# Fitting a minibinder to a primase-associated domain

The surface covered by the binder combined the largely hydrophobic face of a helix, a neighbouring strand and a loop near the target's C terminus. It belonged to a DNA primase/nucleoside triphosphatase C-terminal domain-containing protein from Methanosarcinaceae.

Target sequence: MVSLEGEIFSQDRYYYTRPDLGEKVPIQVLNFRRVFAAWSPKLKNTLYFEKAPEEPEEEGLKRVREIVLLQVYDWLAGREGLIELTESEFEQFMRIYEVFLRQSGEIRYSRQKKGRKTENLFELLESPYILREVKKGPFSDKL

Starting binder: GFSEEEIYELFMENMEAQSEFNGFPFENPEEQFEEFMEELEEETGGRPLSLPQLQGYIMFFLYRKMLEQQEEEARRRQ

Backbone model:
Amino acid sequence: MVSLEGEIFSQDRYYYTRPDLGEKVPIQVLNFRRVFAAWSPKLKNTLYFEKAPEEPEEEGLKRVREIVLLQVYDWLAGREGLIELTESEFEQFMRIYEVFLRQSGEIRYSRQKKGRKTENLFELLESPYILREVKKGPFSDKL
Amino acid sequence: GFSEEEIYELFMENMEAQSEFNGFPFENPEEQFEEFMEELEEETGGRPLSLPQLQGYIMFFLYRKMLEQQEEEARRRQ
Repeated sequence: MVSLEGEIFSQDRYYYTRPDLGEKVPIQVLNFRRVFAAWSPKLKNTLYFEKAPEEPEEEGLKRVREIVLLQVYDWLAGREGLIELTESEFEQFMRIYEVFLRQSGEIRYSRQKKGRKTENLFELLESPYILREVKKGPFSDKL
Repeated sequence: GFSEEEIYELFMENMEAQSEFNGFPFENPEEQFEEFMEELEEETGGRPLSLPQLQGYIMFFLYRKMLEQQEEEARRRQ
């Protein structure tokens, strides 16, 4: 839940773009937001905070960490979705996105196994032709 | 291409949407738009942009301004 009042919202309120390992999803970037994430064993859910929780141990919160929520249009699913990124993954994403801004192309997102961890990866497929149709963000129909 | 009026409308719509999504009100929106237009010209040299590219430039600009305002607020609280 992205709450206008909230310092806290739950991971299970949103659709997440989560392709199968190795599946590449064309995406259009709509927005991103920095939040703090923490695991709540009591609620069995991940909670997101605008600011670092002040007393995480007292509330039983674990693995408090800063992340980036990337908001995209998921062309494979045909809807908006969220992707949770570590700072390192966001830095890689930003390098790809800067190239996209100058040269255009199609941004693809995938999940890859790296050792025992799953990593978010982004790549830019260069195209000699401009995309024929691009979805507008949820913020405007004028585009 | 896009006219300045079209870019202005998109910029302000994105600014409002980003304020809602990030919970962050931007200061001095007209001054920020003027600065954005100068930076856009410097970055692109007038190159025609697709809509997603223009939106991306707006997103990057607004993100940077959000960070600058947050840093300024943090300094004032100390």

The 78-residue minibinder met this surface mainly through its first and third helices. Every complex described here was modelled, and every outcome was predicted rather than measured. Each round edited the parent, meaning the best binder up to that point.

## Helix 3 and the target's helical face

Round 1 made the edit Gln53→Met in helix 3, where glutamine had hydrogen-bonded to the backbone of target Phe100 and Leu101 and rested against Phe100. The modelled interaction became much weaker, and no reliable binding arrangement emerged. Methionine lacks glutamine's amide, and probably nothing in this parent made up for the lost bonds.

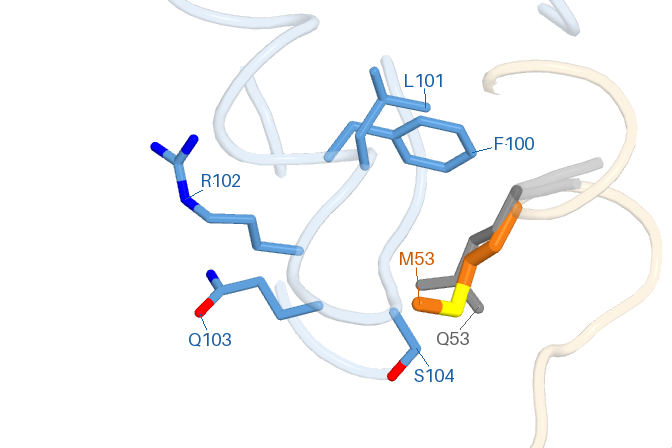
Gln53→Met beside target Phe100, Leu101 and Ser104, with the old side chain gray, the new one orange and target residues blue. These views use one predicted model apiece and draw its polar contacts as dashes; the discussion ignores those that don't recur across predictions.

Round 2 combined Glu13→Asp/Glu20→Arg/Phe21→Met/Tyr57→His. In helix 1, the glutamates had no lasting contacts, while Phe21 lay against target Asn31 and Arg33. Tyr57 touched target Leu101 and bonded to its backbone. The predicted interaction weakened sharply, leaving the binder's placement uncertain. Losing large aromatic side chains may have mattered, but no edit was isolated.

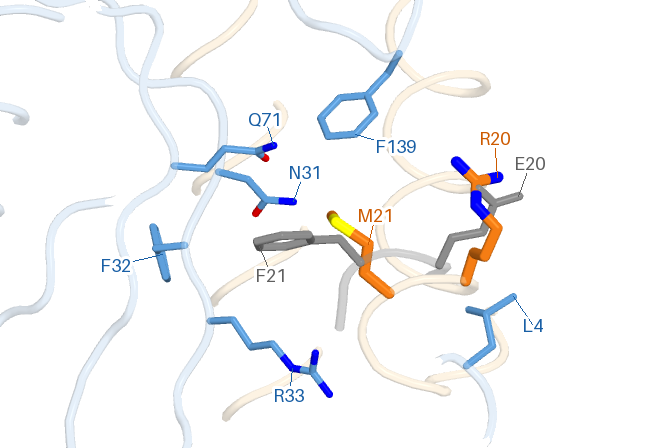
Phe21→Met and Glu20→Arg, laid onto the parent's pose, near target Asn31, Phe32 and Arg33.

Round 3 tried Phe60→Ile, replacing a helix 3 ring that touched target Met94, Tyr97, Glu98 and Leu101. The modelled interaction grew stronger, and the edit was kept. Isoleucine retained Met94 and Tyr97, while the binder shifted, bringing Asn14 to target Pro138 and Ser50 and Pro52 to target Glu133. A smaller hydrophobic side chain perhaps let the helix settle better.

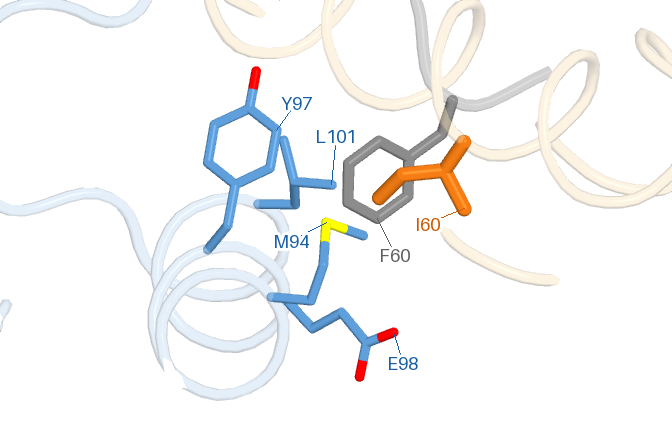
Phe60→Ile with target Met94, Tyr97, Glu98 and Leu101.

In round 4, Gly56→Ala added a methyl group where helix 3 had only grazed target Tyr97 and Leu101. The result was a far weaker predicted interaction. Alanine met target Tyr97 and Phe100, but the binder moved, separating its Arg47 from target Arg102 and breaking Ser50's bond to target Glu133. With these neighbours, the added bulk apparently cost more than it gained.

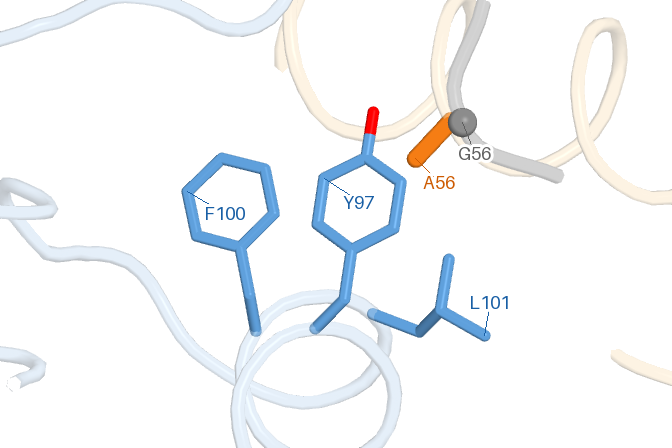
Gly56→Ala facing target Tyr97, Phe100 and Leu101.

Round 5 tested Pro52→Ile near the start of helix 3, where proline contacted target Gln28, Phe100 and Glu133. The modelled interaction weakened. Isoleucine kept Gln28 and Phe100 but lost Glu133, and binder Arg47 let go of target Leu101 and Arg102. These losses seemingly outweighed a new salt bridge between binder Glu43 and target Arg102.

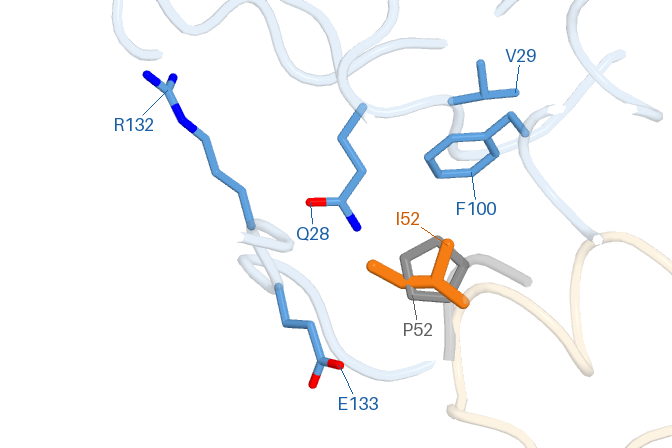
Pro52→Ile near target Gln28, Phe100 and Glu133.

## The target's strand and nearby loops

Round 6 introduced Ala17→Asn/Gln18→Tyr/Tyr57→Arg/Met59→Leu. Ala17 had touched target Phe139, Gln18 had no regular partner, Tyr57 held target Leu101, and Met59 spanned target Leu30, Asn31, Phe32 and Tyr97. A stronger modelled interaction made this variant the parent.

Arg57 preserved the Leu101 contacts, Leu59 kept Asn31 and Phe32, and Asn17 and Tyr18 merely brushed the target. The binder shifted so that Phe21 lay against target Asn31 and Phe32, its backbone bonding to target Arg33. That seating may explain the gain, which belonged to the whole set.

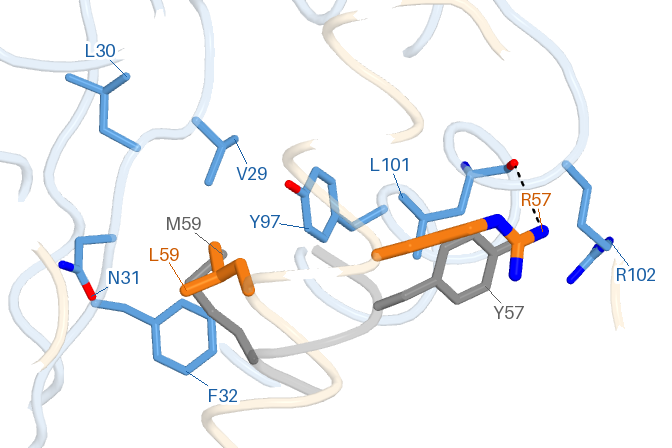
Met59→Leu and Tyr57→Arg with target Asn31, Phe32, Tyr97 and Leu101.

Round 7 made Gln55→Asp at a helix 3 position that skimmed target Gln28 and the loop from Val134 to Lys136. The predicted interaction got weaker. Aspartate formed a salt bridge with target Lys136, but other contacts disappeared, including binder Phe21's with target Leu82 and binder Asn22's with target Asn31. The charge pair probably could not repay those losses.

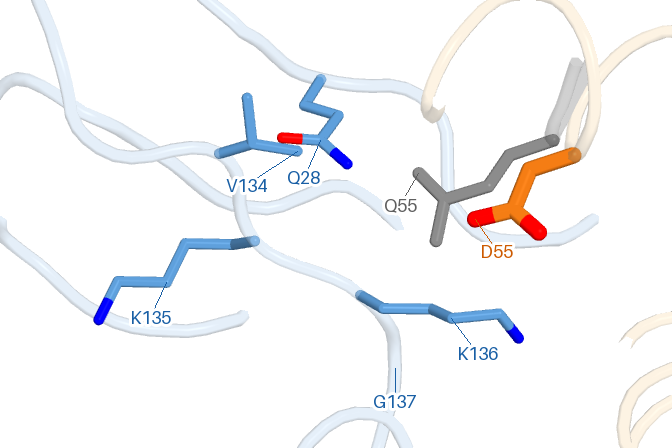
Gln55→Asp beside target Gln28, Val134 and Lys136.

Round 8 brought Asn17→Lys/Tyr18→Met/Gln53→Glu/Leu59→Phe. Asn17 and Tyr18 had made only glancing contacts, Gln53 bonded to the backbone of target Phe100 and Leu101, and Leu59 touched target Asn31 and Phe32. The modelled interaction came out much weaker. Phe59 reached widely across the target's strand and helix, but the binder shifted and Glu53 lost the backbone bonds. A charged glutamate cannot donate to backbone carbonyls, which was one plausible contributor.

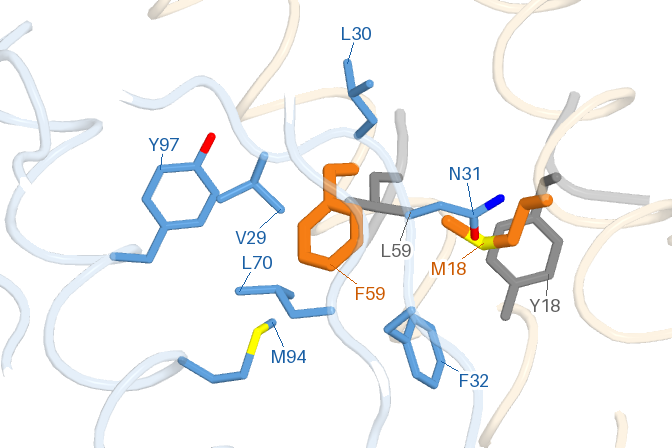
Leu59→Phe and Tyr18→Met near target Asn31, Phe32, Met94 and Tyr97.

In round 9, Gly23→Asn gave a side chain to a loop position just past helix 1 that had scarcely reached target Arg33. The predicted interaction strengthened, and Asn23 was carried forward. Its amide hydrogen-bonded to target Glu50. The benefit likely came from reaching a new polar partner while leaving the existing contacts intact.

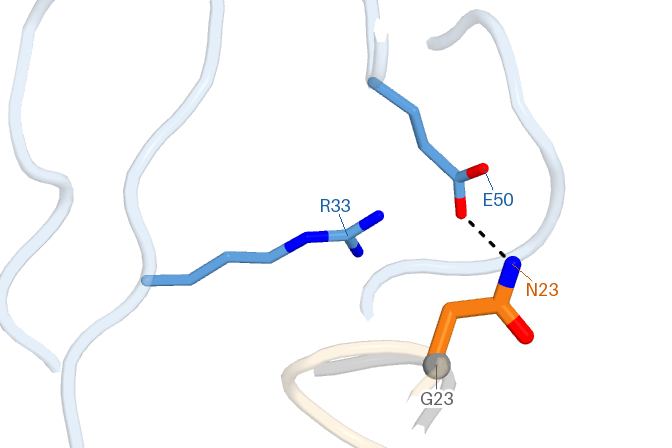
Gly23→Asn with target Arg33 and Glu50.

## Along the binder's two contact helices

Round 10 tried Asn17→Lys/Tyr18→Met/Arg57→Tyr/Ile60→Lys. Asn17 now rested on target Phe139, Tyr18 grazed the strand, Arg57 held target Leu101, and Ile60 sat among target Phe32, Met94 and Tyr97. This set weakened the modelled interaction.

Lys17 met target Pro138, while Met18 and Tyr57 behaved like their predecessors. Lys60 left its hydrophobic partners for target Leu101 and a salt bridge with target Glu98. That was possibly a poor trade, although the edits were not separated.

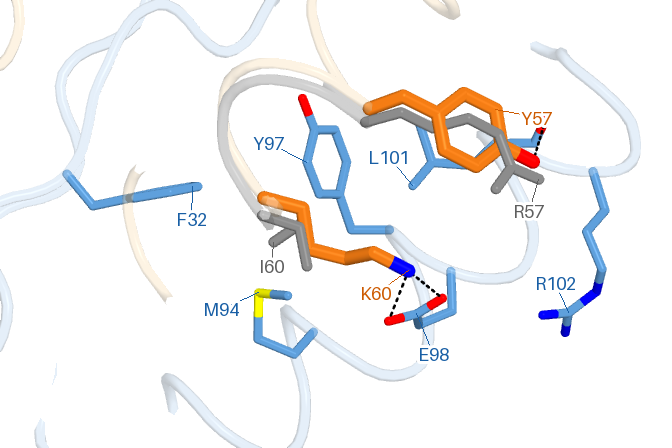
Ile60→Lys and Arg57→Tyr facing target Met94, Tyr97, Glu98 and Leu101.

Round 11 combined Glu13→Val/Tyr18→His/Arg57→Asp/Leu59→Phe. Glu13 had touched target Phe139, Arg57 engaged target Leu101, and Leu59 lay on target Asn31 and Phe32, which Tyr18 brushed. The predicted interaction was far weaker, and the binder could not be placed with confidence. Aspartate may have been unable to replace arginine's bond to the target backbone, and phenylalanine may have crowded the interface.

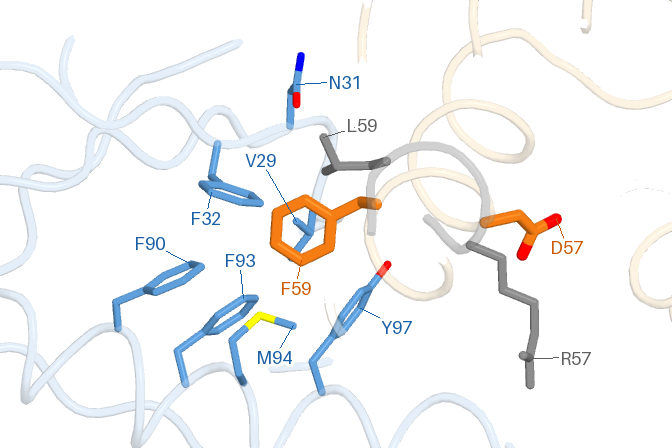
Leu59→Phe and Arg57→Asp with target Asn31, Phe32, Met94 and Tyr97.

Round 12 made Gln70→Lys farther along helix 3, where glutamine had no persistent target partner. The modelled interaction stayed about the same, and the parent was retained. Lysine found no partner either, which probably explained the tolerance for added charge.

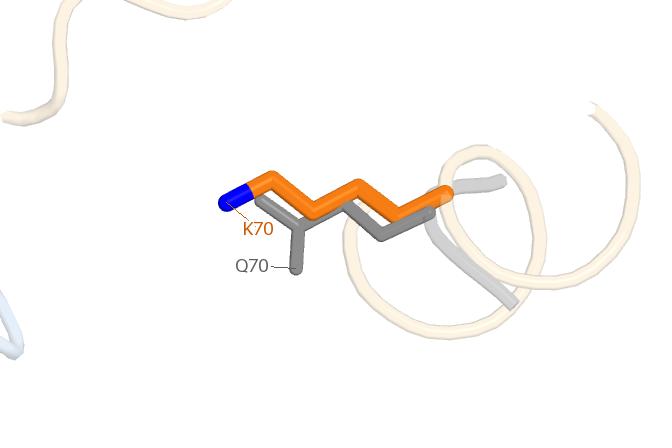
Gln70→Lys, with no target residue close enough to draw.

Round 13 changed helix 1 through Asn17→Leu/Glu20→Leu/Phe21→Thr/Asn22→Gln. Asn17 had touched target Phe139, and Glu20 hardly reached the target. Phe21 nestled among target Leu4, Asn31, Phe32, Arg33, Gln71 and Leu82, while Asn22 bonded to target Asn31 and the Phe32 backbone. A much weaker predicted interaction followed.

In the shifted complex, Thr21 kept the backbone bond to target Arg33 and met target Phe139, but lost the ring's packing. Gln22 touched Arg33 without asparagine's hydrogen bonds. Either loss could have contributed.

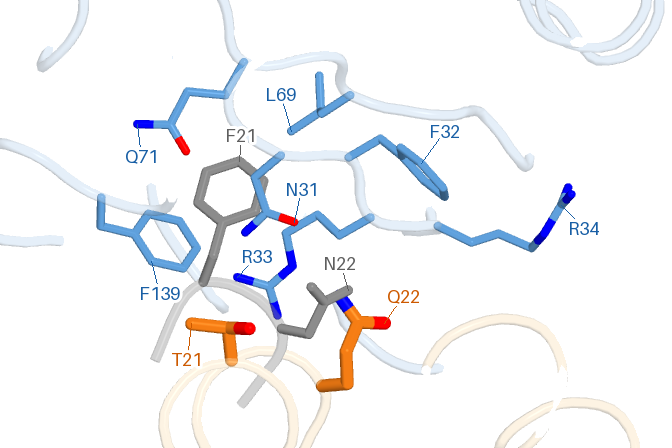
Phe21→Thr and Asn22→Gln beside target Asn31, Phe32, Arg33 and Gln71.

## Around target Phe100 and Arg33

Round 14 applied Pro52→Ile/Gln53→Ile/Gly56→Ala/Ile60→Met along one face of helix 3. Pro52 had touched target Phe100 and Val134, and Gln53 bonded to the backbone of target Phe100 and Leu101. Gly56 skimmed target Tyr97 and Leu101, while Ile60 contacted target Phe32, Met94 and Tyr97. The modelled interaction became stronger, and all four edits were kept.

Ile52, Ile53 and Ala56 gathered around target Phe100, and Met60 covered target Met94, Tyr97 and Leu101. A continuous hydrophobic face plausibly compensated for glutamine's lost bonds. Ile52 and Ala56 had each been unfavourable alone in an earlier parent, so their value apparently depended on the surrounding sequence.

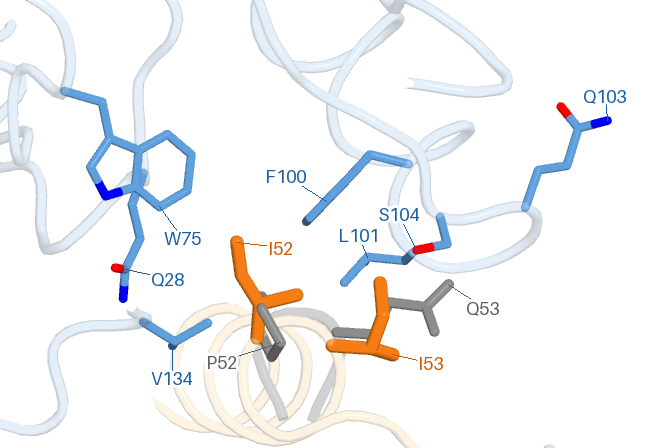
Gln53→Ile and Pro52→Ile near target Gln28, Phe100, Ser104 and Val134.

Round 15 tested Glu13→Trp/Asn14→Asp/Ile53→Phe/Ala56→Phe. Glu13 and Asn14 had grazed the target's C-terminal loop, Ile53 touched target Phe100 and Ser104, and Ala56 fitted against target Tyr97 and Phe100. The predicted interaction weakened greatly, with no dependable placement of the binder. The new rings may have been too bulky, especially at position 56, though the helix 1 edits could also have been responsible.

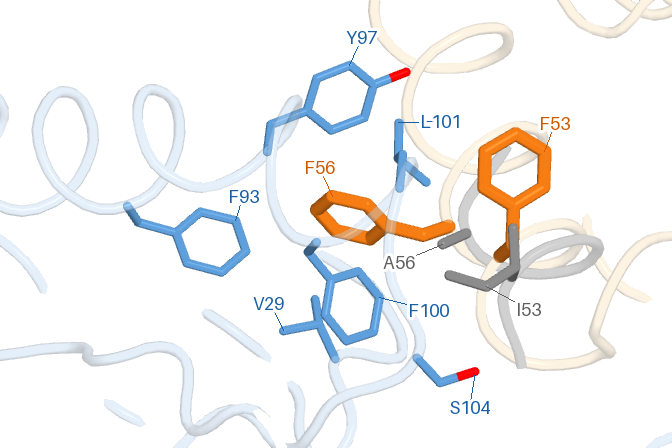
Ala56→Phe and Ile53→Phe with target Tyr97, Phe100, Leu101 and Ser104.

Round 16 made Asn22→Asp at the end of helix 1, where asparagine bonded to target Asn31 and the Phe32 backbone and leaned on target Arg33. The modelled interaction turned much weaker. Aspartate kept the Asn31 bond and gained a salt bridge with Arg33, but lost the Phe32 bond, and binder Phe21 lost contact with target Phe32 and Leu143. The amide's ability to donate a hydrogen bond probably mattered more than complementary charge.

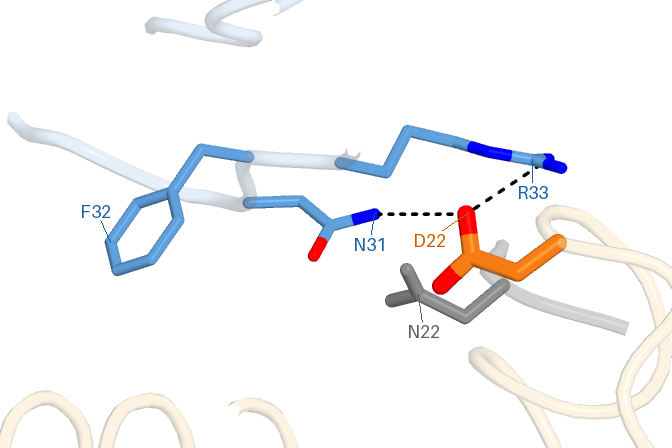
Asn22→Asp beside target Asn31, Phe32 and Arg33.

## The interface as a whole

The best design came from round 14 and built on rounds 3, 6 and 9. Its interface was confidently modelled, and its predicted interaction was far stronger than the starting binder's.

Final binder: GFSEEEIYELFMENMENYSEFNNFPFENPEEQFEEFMEELEEETGGRPLSLIILQARILMFLYRKMLEQQEEEARRRQ

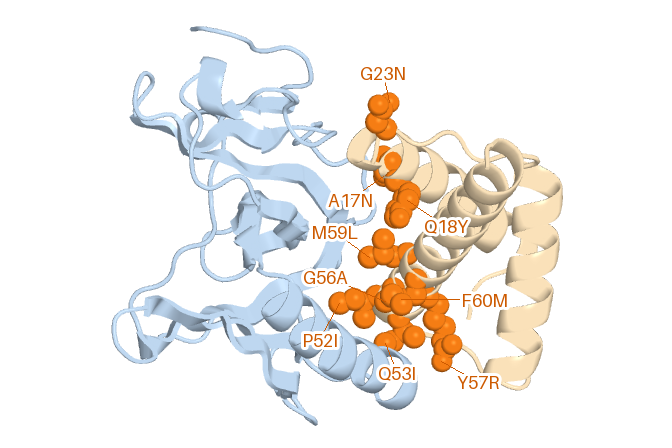
The final complex, with the target pale blue, the binder pale orange and side chains that differ from the start as orange spheres.

Along the target's strand, the predictions favoured an aromatic ring at binder position 21 and a neutral amide at 22, with Asn23 reaching target Glu50. On helix 3 they favoured a hydrophobic face whose parts fitted together: isoleucines at 52 and 53 and a small alanine at 56 around target Phe100, then Leu59, Met60 and Tyr63 over the patch formed by target Phe32, Met94 and Tyr97. Beside that face, binder Gln55 and Arg57 supplied hydrogen bonds to the target backbone.

The predictions disfavoured aspartate at binder positions 22 and 55 despite the salt bridges it made, as well as removal of Gln53's amide without compensating packing. Less certainly, since these edits came in groups, they argued against losing the ring at 21, placing aspartate at 57 or lysine at 60, and putting phenylalanine at 53, 56 or 59.